Scientist: The target is a DUF5069 domain-containing protein from Planctomycetia, possibly just one domain of it: MDNENEFEILPADELRLKYGLYAEDSPKITLDRSRIPNSLAPLIPYAEVWGISDDLMRADFAEKAGPDALDELQAAIQPFEDALDEWLAGPEASSPDPSPEYIAFSCMRMAADGI
The binder is a nanobody, a single antibody domain that reaches its target mainly through three loops, CDR1 to CDR3. The starting sequence: QVQLVETGGGLVQPGGSLKLSCAASGSISDLLQLGWYRQAPGKQRELVATMFGQSRTYSEDSVKGRFTISRDNAKNTVYLQMNSLKPEDTAVYYCNARTRGRRPKKYWGQGTQVTVSS

Here is the predicted structure of the unmutated complex.
Amino acid sequence: MDNENEFEILPADELRLKYGLYAEDSPKITLDRSRIPNSLAPLIPYAEVWGISDDLMRADFAEKAGPDALDELQAAIQPFEDALDEWLAGPEASSPDPSPEYIAFSCMRMAADGI
Amino acid sequence: QVQLVETGGGLVQPGGSLKLSCAASGSISDLLQLGWYRQAPGKQRELVATMFGQSRTYSEDSVKGRFTISRDNAKNTVYLQMNSLKPEDTAVYYCNARTRGRRPKKYWGQGTQVTVSS
Repeated sequence: MDNENEFEILPADELRLKYGLYAEDSPKITLDRSRIPNSLAPLIPYAEVWGISDDLMRADFAEKAGPDALDELQAAIQPFEDALDEWLAGPEASSPDPSPEYIAFSCMRMAADGI
Repeated sequence: QVQLVETGGGLVQPGGSLKLSCAASGSISDLLQLGWYRQAPGKQRELVATMFGQSRTYSEDSVKGRFTISRDNAKNTVYLQMNSLKPEDTAVYYCNARTRGRRPKKYWGQGTQVTVSS
């Protein structure tokens, strides 16, 4: 039986819990879905977890979450990689003030590439 | 490839001021993020202040009101004005940049020492 439909995109809070990043004072971001292409909507929880602009949080995250978390991020991005890369190379790349959504997805992309 | 060079560190008494500079090898107008980090002996590197795009800034709570990040695009330089310095601000200060586009990358400078001591 093919179980491809059983792969589940977890909400950001559940991803944080899965990775042991559930401290009450941990920084969190929430992205405006209306500013994100529909084709990338499944990545929003990953961008909310990995897209924190504070590098200390991302570096600390990778250390606490371990290599399985990075593998999961890379797997989550893979089906959307062309659309993600196209959007990141689009008009926001030249904007004087890129949106918080663009910034978060850019940070997520850097994390997936191993910084 | 972006090269970043920090200057302006030194020894200063508590309550004093310093202005750090970070000169980039290329245009800083195209960067996603420019920021300052610091690392004190025996501690992890921490964010101090950062600038996203041309105008959005963020500063760590412990430095808000005392440190100001700014930029000069014509000189490809980002600054950290540090006022009311405390011994707790003693650290190596690093400039950091993140690029934009298809495959964004992150670059670090080599750091400049700031020492706040009587």
Residues are numbered sequentially along each chain as shown. Where does the binder sit?

Colleague: On a helical face of the target that mixes acids (Asp55, Asp85, Glu92, Asp113) with greasy residues (Leu56, Leu88, Tyr102, Ile103, Met110), plus the loop from Ser95 to Ser99. The binder's CDR2 works along that loop, and its arginine-rich CDR3 lies across the helices. All of this, structures and outcomes alike, is computed by a structural model: plausible, but never checked by measurement.

Scientist: Start with R103K, in CDR3. Does it make the binder bind the target better?

Colleague: Yes, predicted binding goes up. In the starting design, Arg103 forms salt bridges with the target's Glu81, Asp85 and Asp113, but it also sits against Arg109, a like charge. Lys103 keeps the positive charge, yet the contact now listed is a backbone hydrogen bond to Asp85. The pose shifts, and the binder's Lys106 gains a salt bridge with Asp54. Relief from the crowding with Arg109 may help, though the contacts don't settle it. R103K joins the parent sequence.

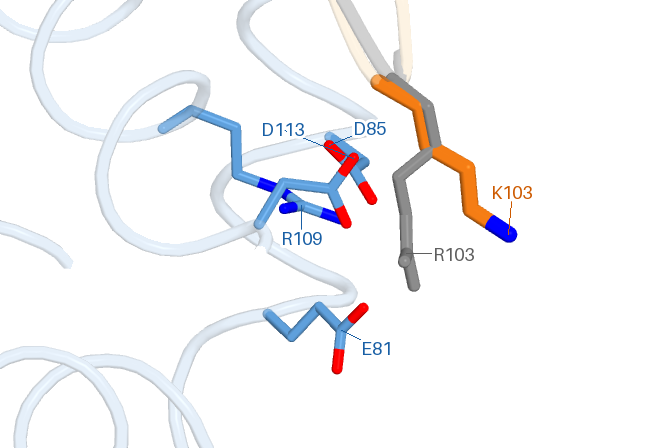
R103K, with the old side chain in gray, the new one in orange, and the target's Glu81, Asp85, Arg109 and Asp113 in blue. The close-ups each come from a single predicted structure, whose polar contacts are dashed; some don't hold up in repeat predictions, and the text doesn't count them.

Scientist: Next is R102T, one position earlier in CDR3. Is this design better, worse, or the same as the parent sequence?

Colleague: Far worse, by prediction. Arg102 packs on the target's Asp85 and Ala89. With Thr102, the model can't settle on a way for the two proteins to dock. Threonine is shorter and uncharged, so a plausible loss is the positive charge beside Asp85. The parent sequence stays as it was.

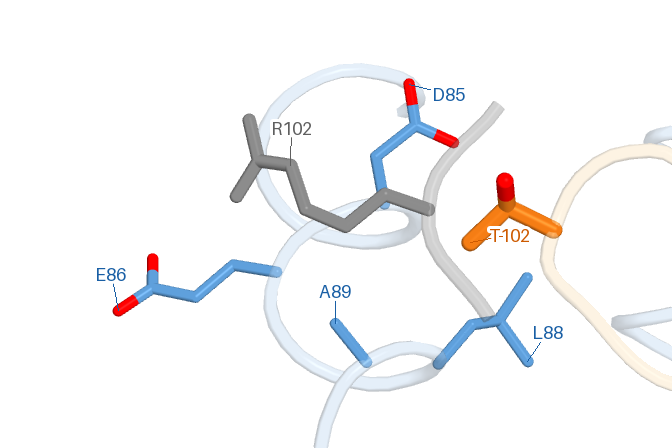
R102T, near the target's Asp85, Glu86, Leu88 and Ala89.

Scientist: Does P104D, also in CDR3, reduce the binder's affinity for the target?

Colleague: Yes, the model expects a large reduction. Pro104 packs on the target's Ser106, Arg109 and Met110, and with Asp104 no dependable placement remains. Aspartate could in principle attract Arg109, but it is a poor partner for greasy Met110, which may be what counts. The edit is dropped.

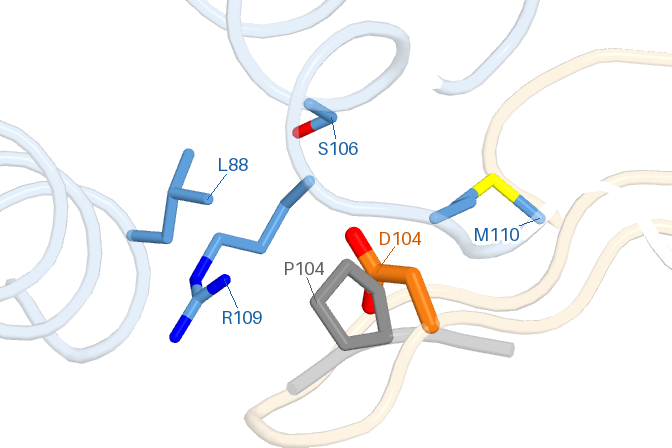
P104D, near the target's Leu88, Ser106, Arg109 and Met110.

Scientist: How does binding shift, if at all, with R98M, at the start of CDR3?

Colleague: It shifts upward, according to the prediction. Arg98 packs on the target's Cys107 and Met110; Met98 keeps both and adds Ser106. An uncharged, flexible side chain probably suits that surface better than arginine. The pose moves too: the framework residues Tyr37 and Leu47 gain contacts around Asp54, Asp55 and Leu56, while Ser55 loses its backbone hydrogen bond to Asp97 and Lys106 its salt bridge with Asp54. R98M is carried forward, alongside R103K.

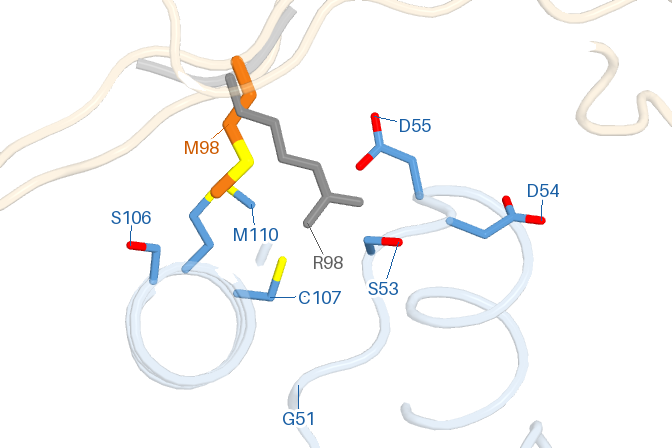
R98M, near the target's Gly51, Ser53, Asp54, Asp55, Ser106, Cys107 and Met110.

Scientist: The parent sequence has changed, so take R102T again. Does it make the binder bind better now?

Colleague: No, it is again predicted to bind far worse. This time there is a pose to read. Arg102 packs on the target's Asp85, whereas Thr102 packs on Ala89 instead. The binder's Ser55 gains a backbone hydrogen bond to Asp97, but Gly101 loses its own to Tyr102. Losing the charge next to Asp85 remains a reasonable suspect. The parent sequence is unchanged.

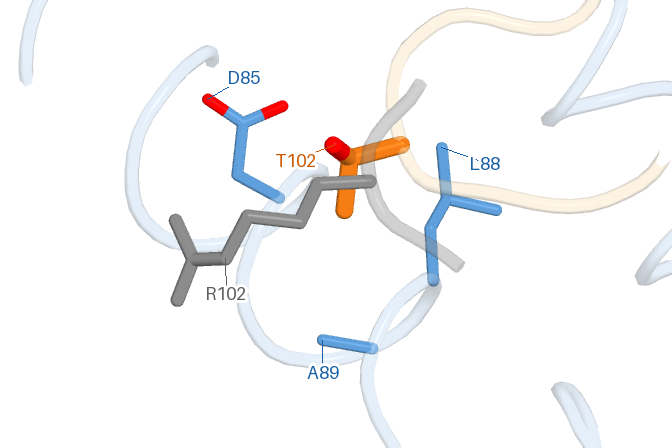
R102T in the newer parent sequence, near the target's Asp85, Leu88 and Ala89.

Scientist: Now three CDR3 edits together, R100V+P104Y+K105I. Better, worse, or the same as the parent sequence?

Colleague: Far worse, by prediction, with no credible docked arrangement. Arg100's side chain hydrogen-bonds to the backbone of the target's Glu92, Ala93 and Ser95. Pro104 packs on Ser106, Arg109 and Met110, while Lys105 makes only slight contact with Met110. Valine can't form Arg100's hydrogen bonds, a likely part of the problem, but the blame can't be divided among the three. None is kept.

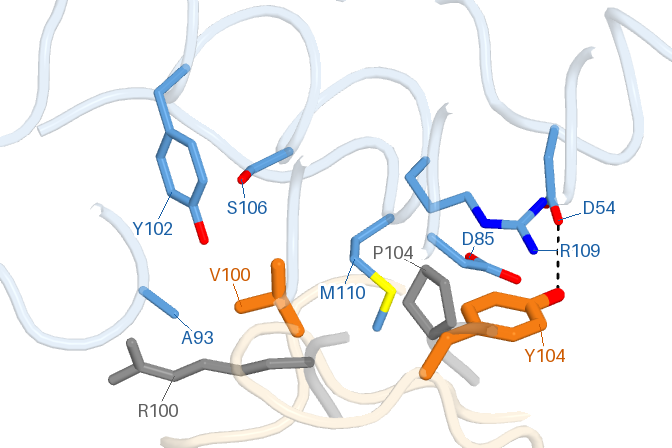
R100V and P104Y, near the target's Asp54, Asp85, Ala93, Tyr102, Ser106, Arg109 and Met110.

Scientist: Does Q33H+S55W+R100A, one edit in each CDR, reduce the affinity?

Colleague: Yes, and by a lot, in the model's estimate; the docking becomes unreliable. Gln33 and Ser55 have only light contact with the target, at Ser53 and Asp97. Arg100 is the well-connected one, and alanine can't replace its hydrogen bonds. That makes R100A a suspect, not a proven cause. The parent sequence stands.

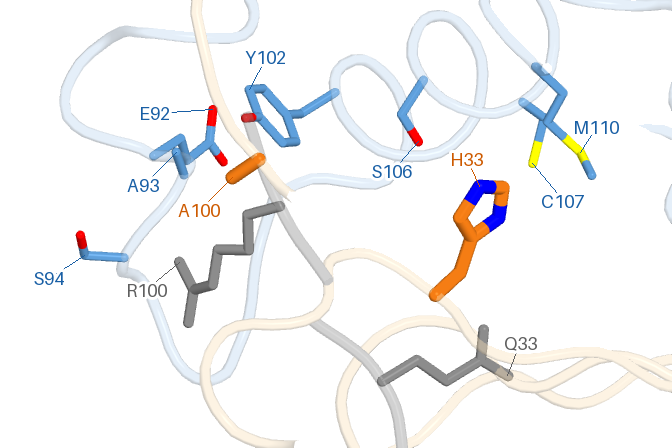
R100A and Q33H, near the target's Glu92, Ala93, Ser94, Tyr102, Ser106, Cys107 and Met110.

Scientist: How does binding shift with G101Y+R102Y+K106I, all in CDR3?

Colleague: Sharply downward, as predicted, and the binder has no clear resting place. Gly101 makes a backbone hydrogen bond to the target's Tyr102, Arg102 packs on Asp85, and Lys106 packs on Asp55 and Met110 with a salt bridge to Asp55. The trio removes two positive charges facing acids, which may hurt, but no single edit can be singled out. All three are dropped.

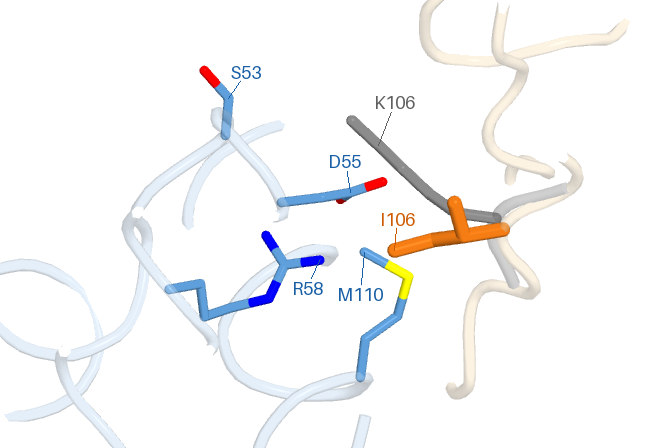
K106I laid onto the earlier design's pose, near the target's Ser53, Asp55, Arg58 and Met110.

Scientist: G101A alone, then. Does that smallest of side chains make the binder bind better?

Colleague: No, predicted binding is far worse, and the docked pose is lost. Gly101 offers the target's Tyr102 a backbone hydrogen bond and has no side chain. Alanine adds only a methyl group, so the likely reading is that this spot has little tolerance for added bulk. Glycine stays.

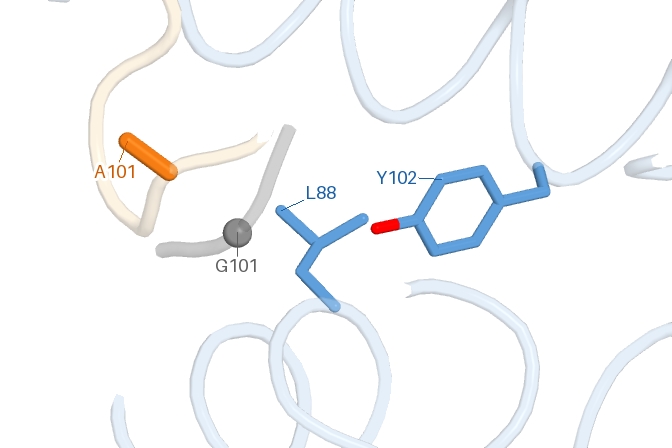
G101A laid onto the earlier design's pose, near the target's Leu88 and Tyr102.

Scientist: Is the K106S design, at the end of CDR3, better, worse, or the same as the parent sequence?

Colleague: Worse, by prediction, though not a collapse. Lys106 has its salt bridge with the target's Asp55; Ser106 is left with faint contact at Met110 and Ile115. The pose shifts: Gln54 and Ser55 gain backbone hydrogen bonds to Asp97, while the framework's Tyr37 loses hydrogen bonds at Asp54 and Asp55, and Arg45 its packing on Leu56. Short, neutral serine can't replace the charge pairing, which may explain the drop. Lys106 stays.

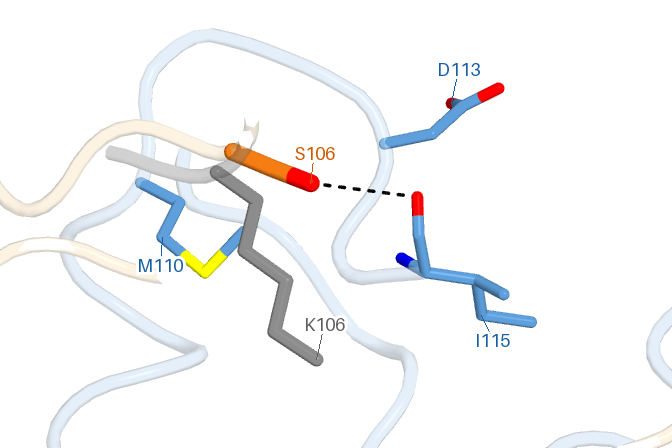
K106S, with the old binder laid onto the new pose, near the target's Met110, Asp113 and Ile115.

Scientist: Does R100L, in CDR3, reduce the affinity?

Colleague: Yes, a large predicted loss, with no trustworthy pose. Here Arg100 is changed alone. Leucine has bulk but can't hydrogen-bond to the backbone of the target's Glu92, Ala93 and Ser95, so those bonds, more than the packing on Ala93 and Pro98, look like what matters. Arg100 is retained.

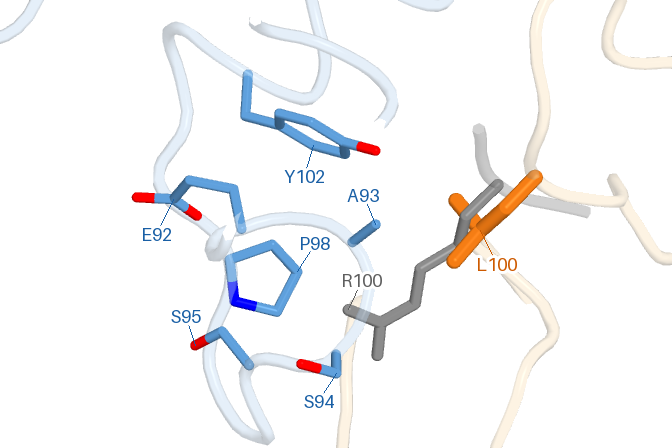
R100L laid onto the earlier design's pose, near the target's Glu92, Ala93, Ser94, Ser95, Pro98 and Tyr102.

Scientist: How does binding shift with G53L+R56A+R102F, two edits in CDR2 and one in CDR3?

Colleague: Far downward, the model predicts, again without a stable answer for the pose. Gly53 lies close to the target's Pro96 and Pro98 with little contact. Arg56's side chain hydrogen-bonds to the backbone of Pro98 and packs on Pro100, and Arg102 packs on Asp85. Two arginines go at once, a plausible but unseparated cause. The parent sequence holds.

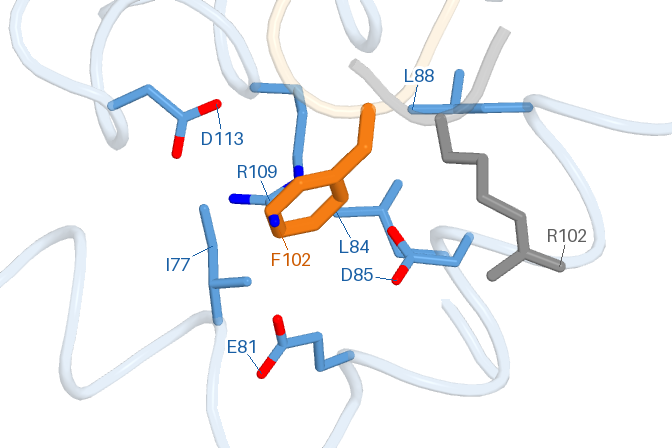
R102F laid onto the earlier design's pose, near the target's Ile77, Glu81, Leu84, Asp85, Leu88, Arg109 and Asp113.

Scientist: And F52W+R102T+K106S, one edit in CDR2 and two in CDR3: does it make the binder bind better?

Colleague: Yes, predicted binding goes up. Trp52 keeps Phe52's packing on the target's Ser53 and Ile103. Thr102 packs on Asp85 and Ala89 and adds a backbone hydrogen bond to Arg109. Ser106 hydrogen-bonds to Asp55, and the framework's Trp108 now does too, while packing on Leu56. Gly101 loses its backbone hydrogen bond to Tyr102. R102T and K106S are each predicted to hurt alone, so the benefit seems to depend on the combination; how it is shared is unclear. All three edits enter the parent sequence.

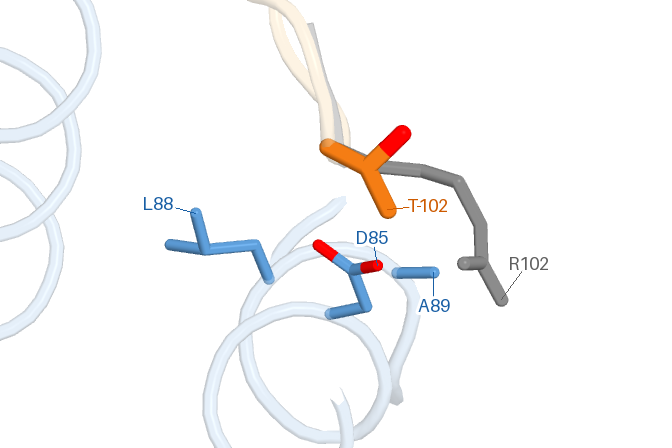
R102T from the triple edit, near the target's Asp85, Leu88 and Ala89.

Scientist: S106K puts the lysine back. Better, worse, or the same as this new parent sequence?

Colleague: Worse, by prediction. Lys106 regains its salt bridge with the target's Asp55 and its packing on Asp55 and Met110, but Trp108 loses its hydrogen bond to Asp55. In this setting, serine and tryptophan sharing that acid may be worth more than the salt bridge. Ser106 stays.

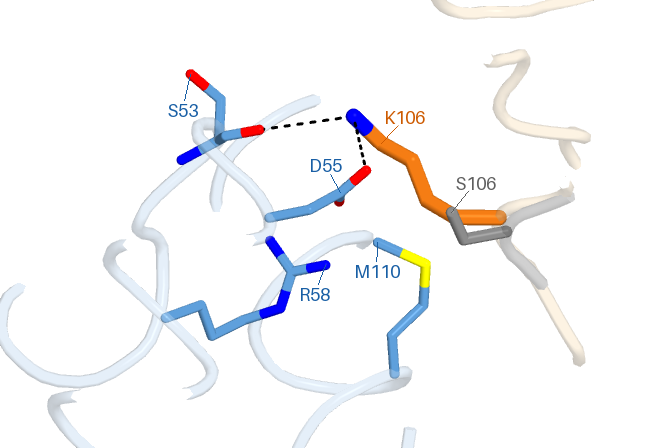
S106K, near the target's Ser53, Asp55, Arg58 and Met110.

Scientist: Does R56P, in CDR2, reduce the affinity?

Colleague: Yes, severely, in the prediction, and the pose can't be trusted. Arg56's side chain hydrogen-bonds to the backbone of the target's Pro98. Proline's side chain can't hydrogen-bond at all, which probably accounts for much of the loss. Arg56 remains.

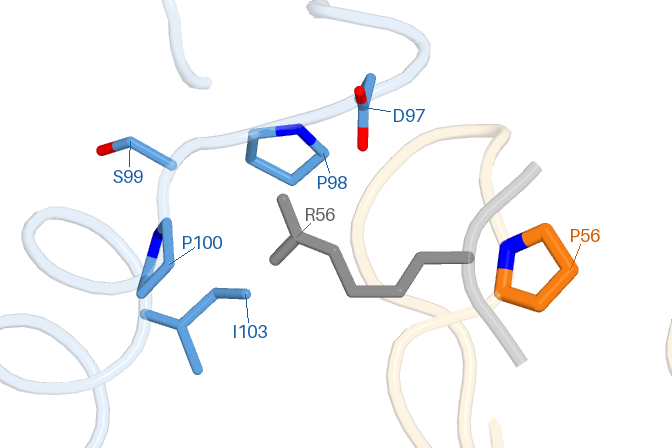
R56P, near the target's Asp97, Pro98, Ser99, Pro100 and Ile103.

Scientist: How does binding shift with G101D, back in CDR3?

Colleague: Strongly downward, by the model's reckoning, with no firm pose. Gly101 now only grazes the target's Leu88 and Tyr102. Aspartate brings both bulk and charge to a tight, largely greasy spot, a likely mismatch. The edit is rejected.

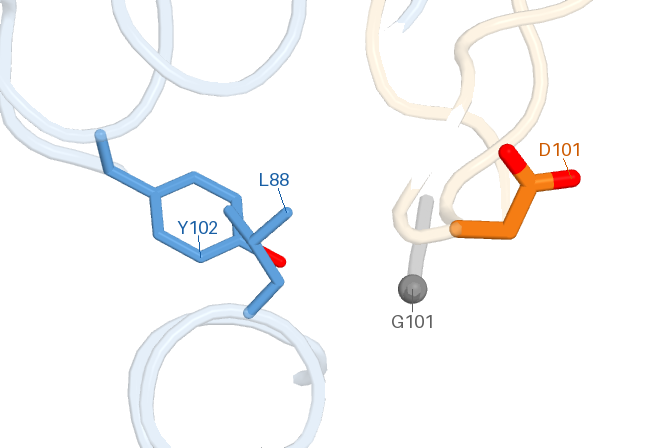
G101D laid onto the earlier design's pose, near the target's Leu88 and Tyr102.

Scientist: So which design ends up best?

Colleague: The one from the triple edit, carrying F52W, R98M, R102T, R103K and K106S. It is predicted to bind far better than the start: QVQLVETGGGLVQPGGSLKLSCAASGSISDLLQLGWYRQAPGKQRELVATMWGQSRTYSEDSVKGRFTISRDNAKNTVYLQMNSLKPEDTAVYYCNAMTRGTKPKSYWGQGTQVTVSS

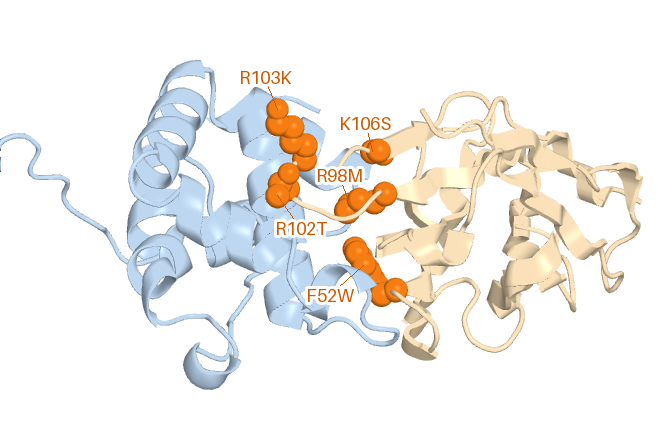
The whole final complex, target in pale blue and binder in pale orange, with the side chains that differ from the start as orange spheres.

Scientist: What does this target want from a binder?

Colleague: The predictions favor holding a few positions fixed. Arg100 and Arg56 should stay arginine, because their side chains hydrogen-bond to the backbone of the target's 92–98 stretch; leucine at 100 and proline at 56 each fail alone. Gly101 should stay glycine, since even alanine is too much. Pro104 suits the patch around Met110 and Arg109, and aspartate there fails.

Elsewhere there is room to improve. Position 98 favors uncharged, flexible methionine over arginine against Cys107 and Met110. Position 103 favors lysine over arginine, for reasons the contacts leave open. Near Asp55, lysine at 106 suits one context and serine another, where Trp108 shares the acid. Threonine at 102 is favored only alongside F52W and K106S, and tryptophan at 52 is untested alone. So avoid giving up the arginine hydrogen bonds, adding any side chain at 101, or judging 102 and 106 apart from their neighbors.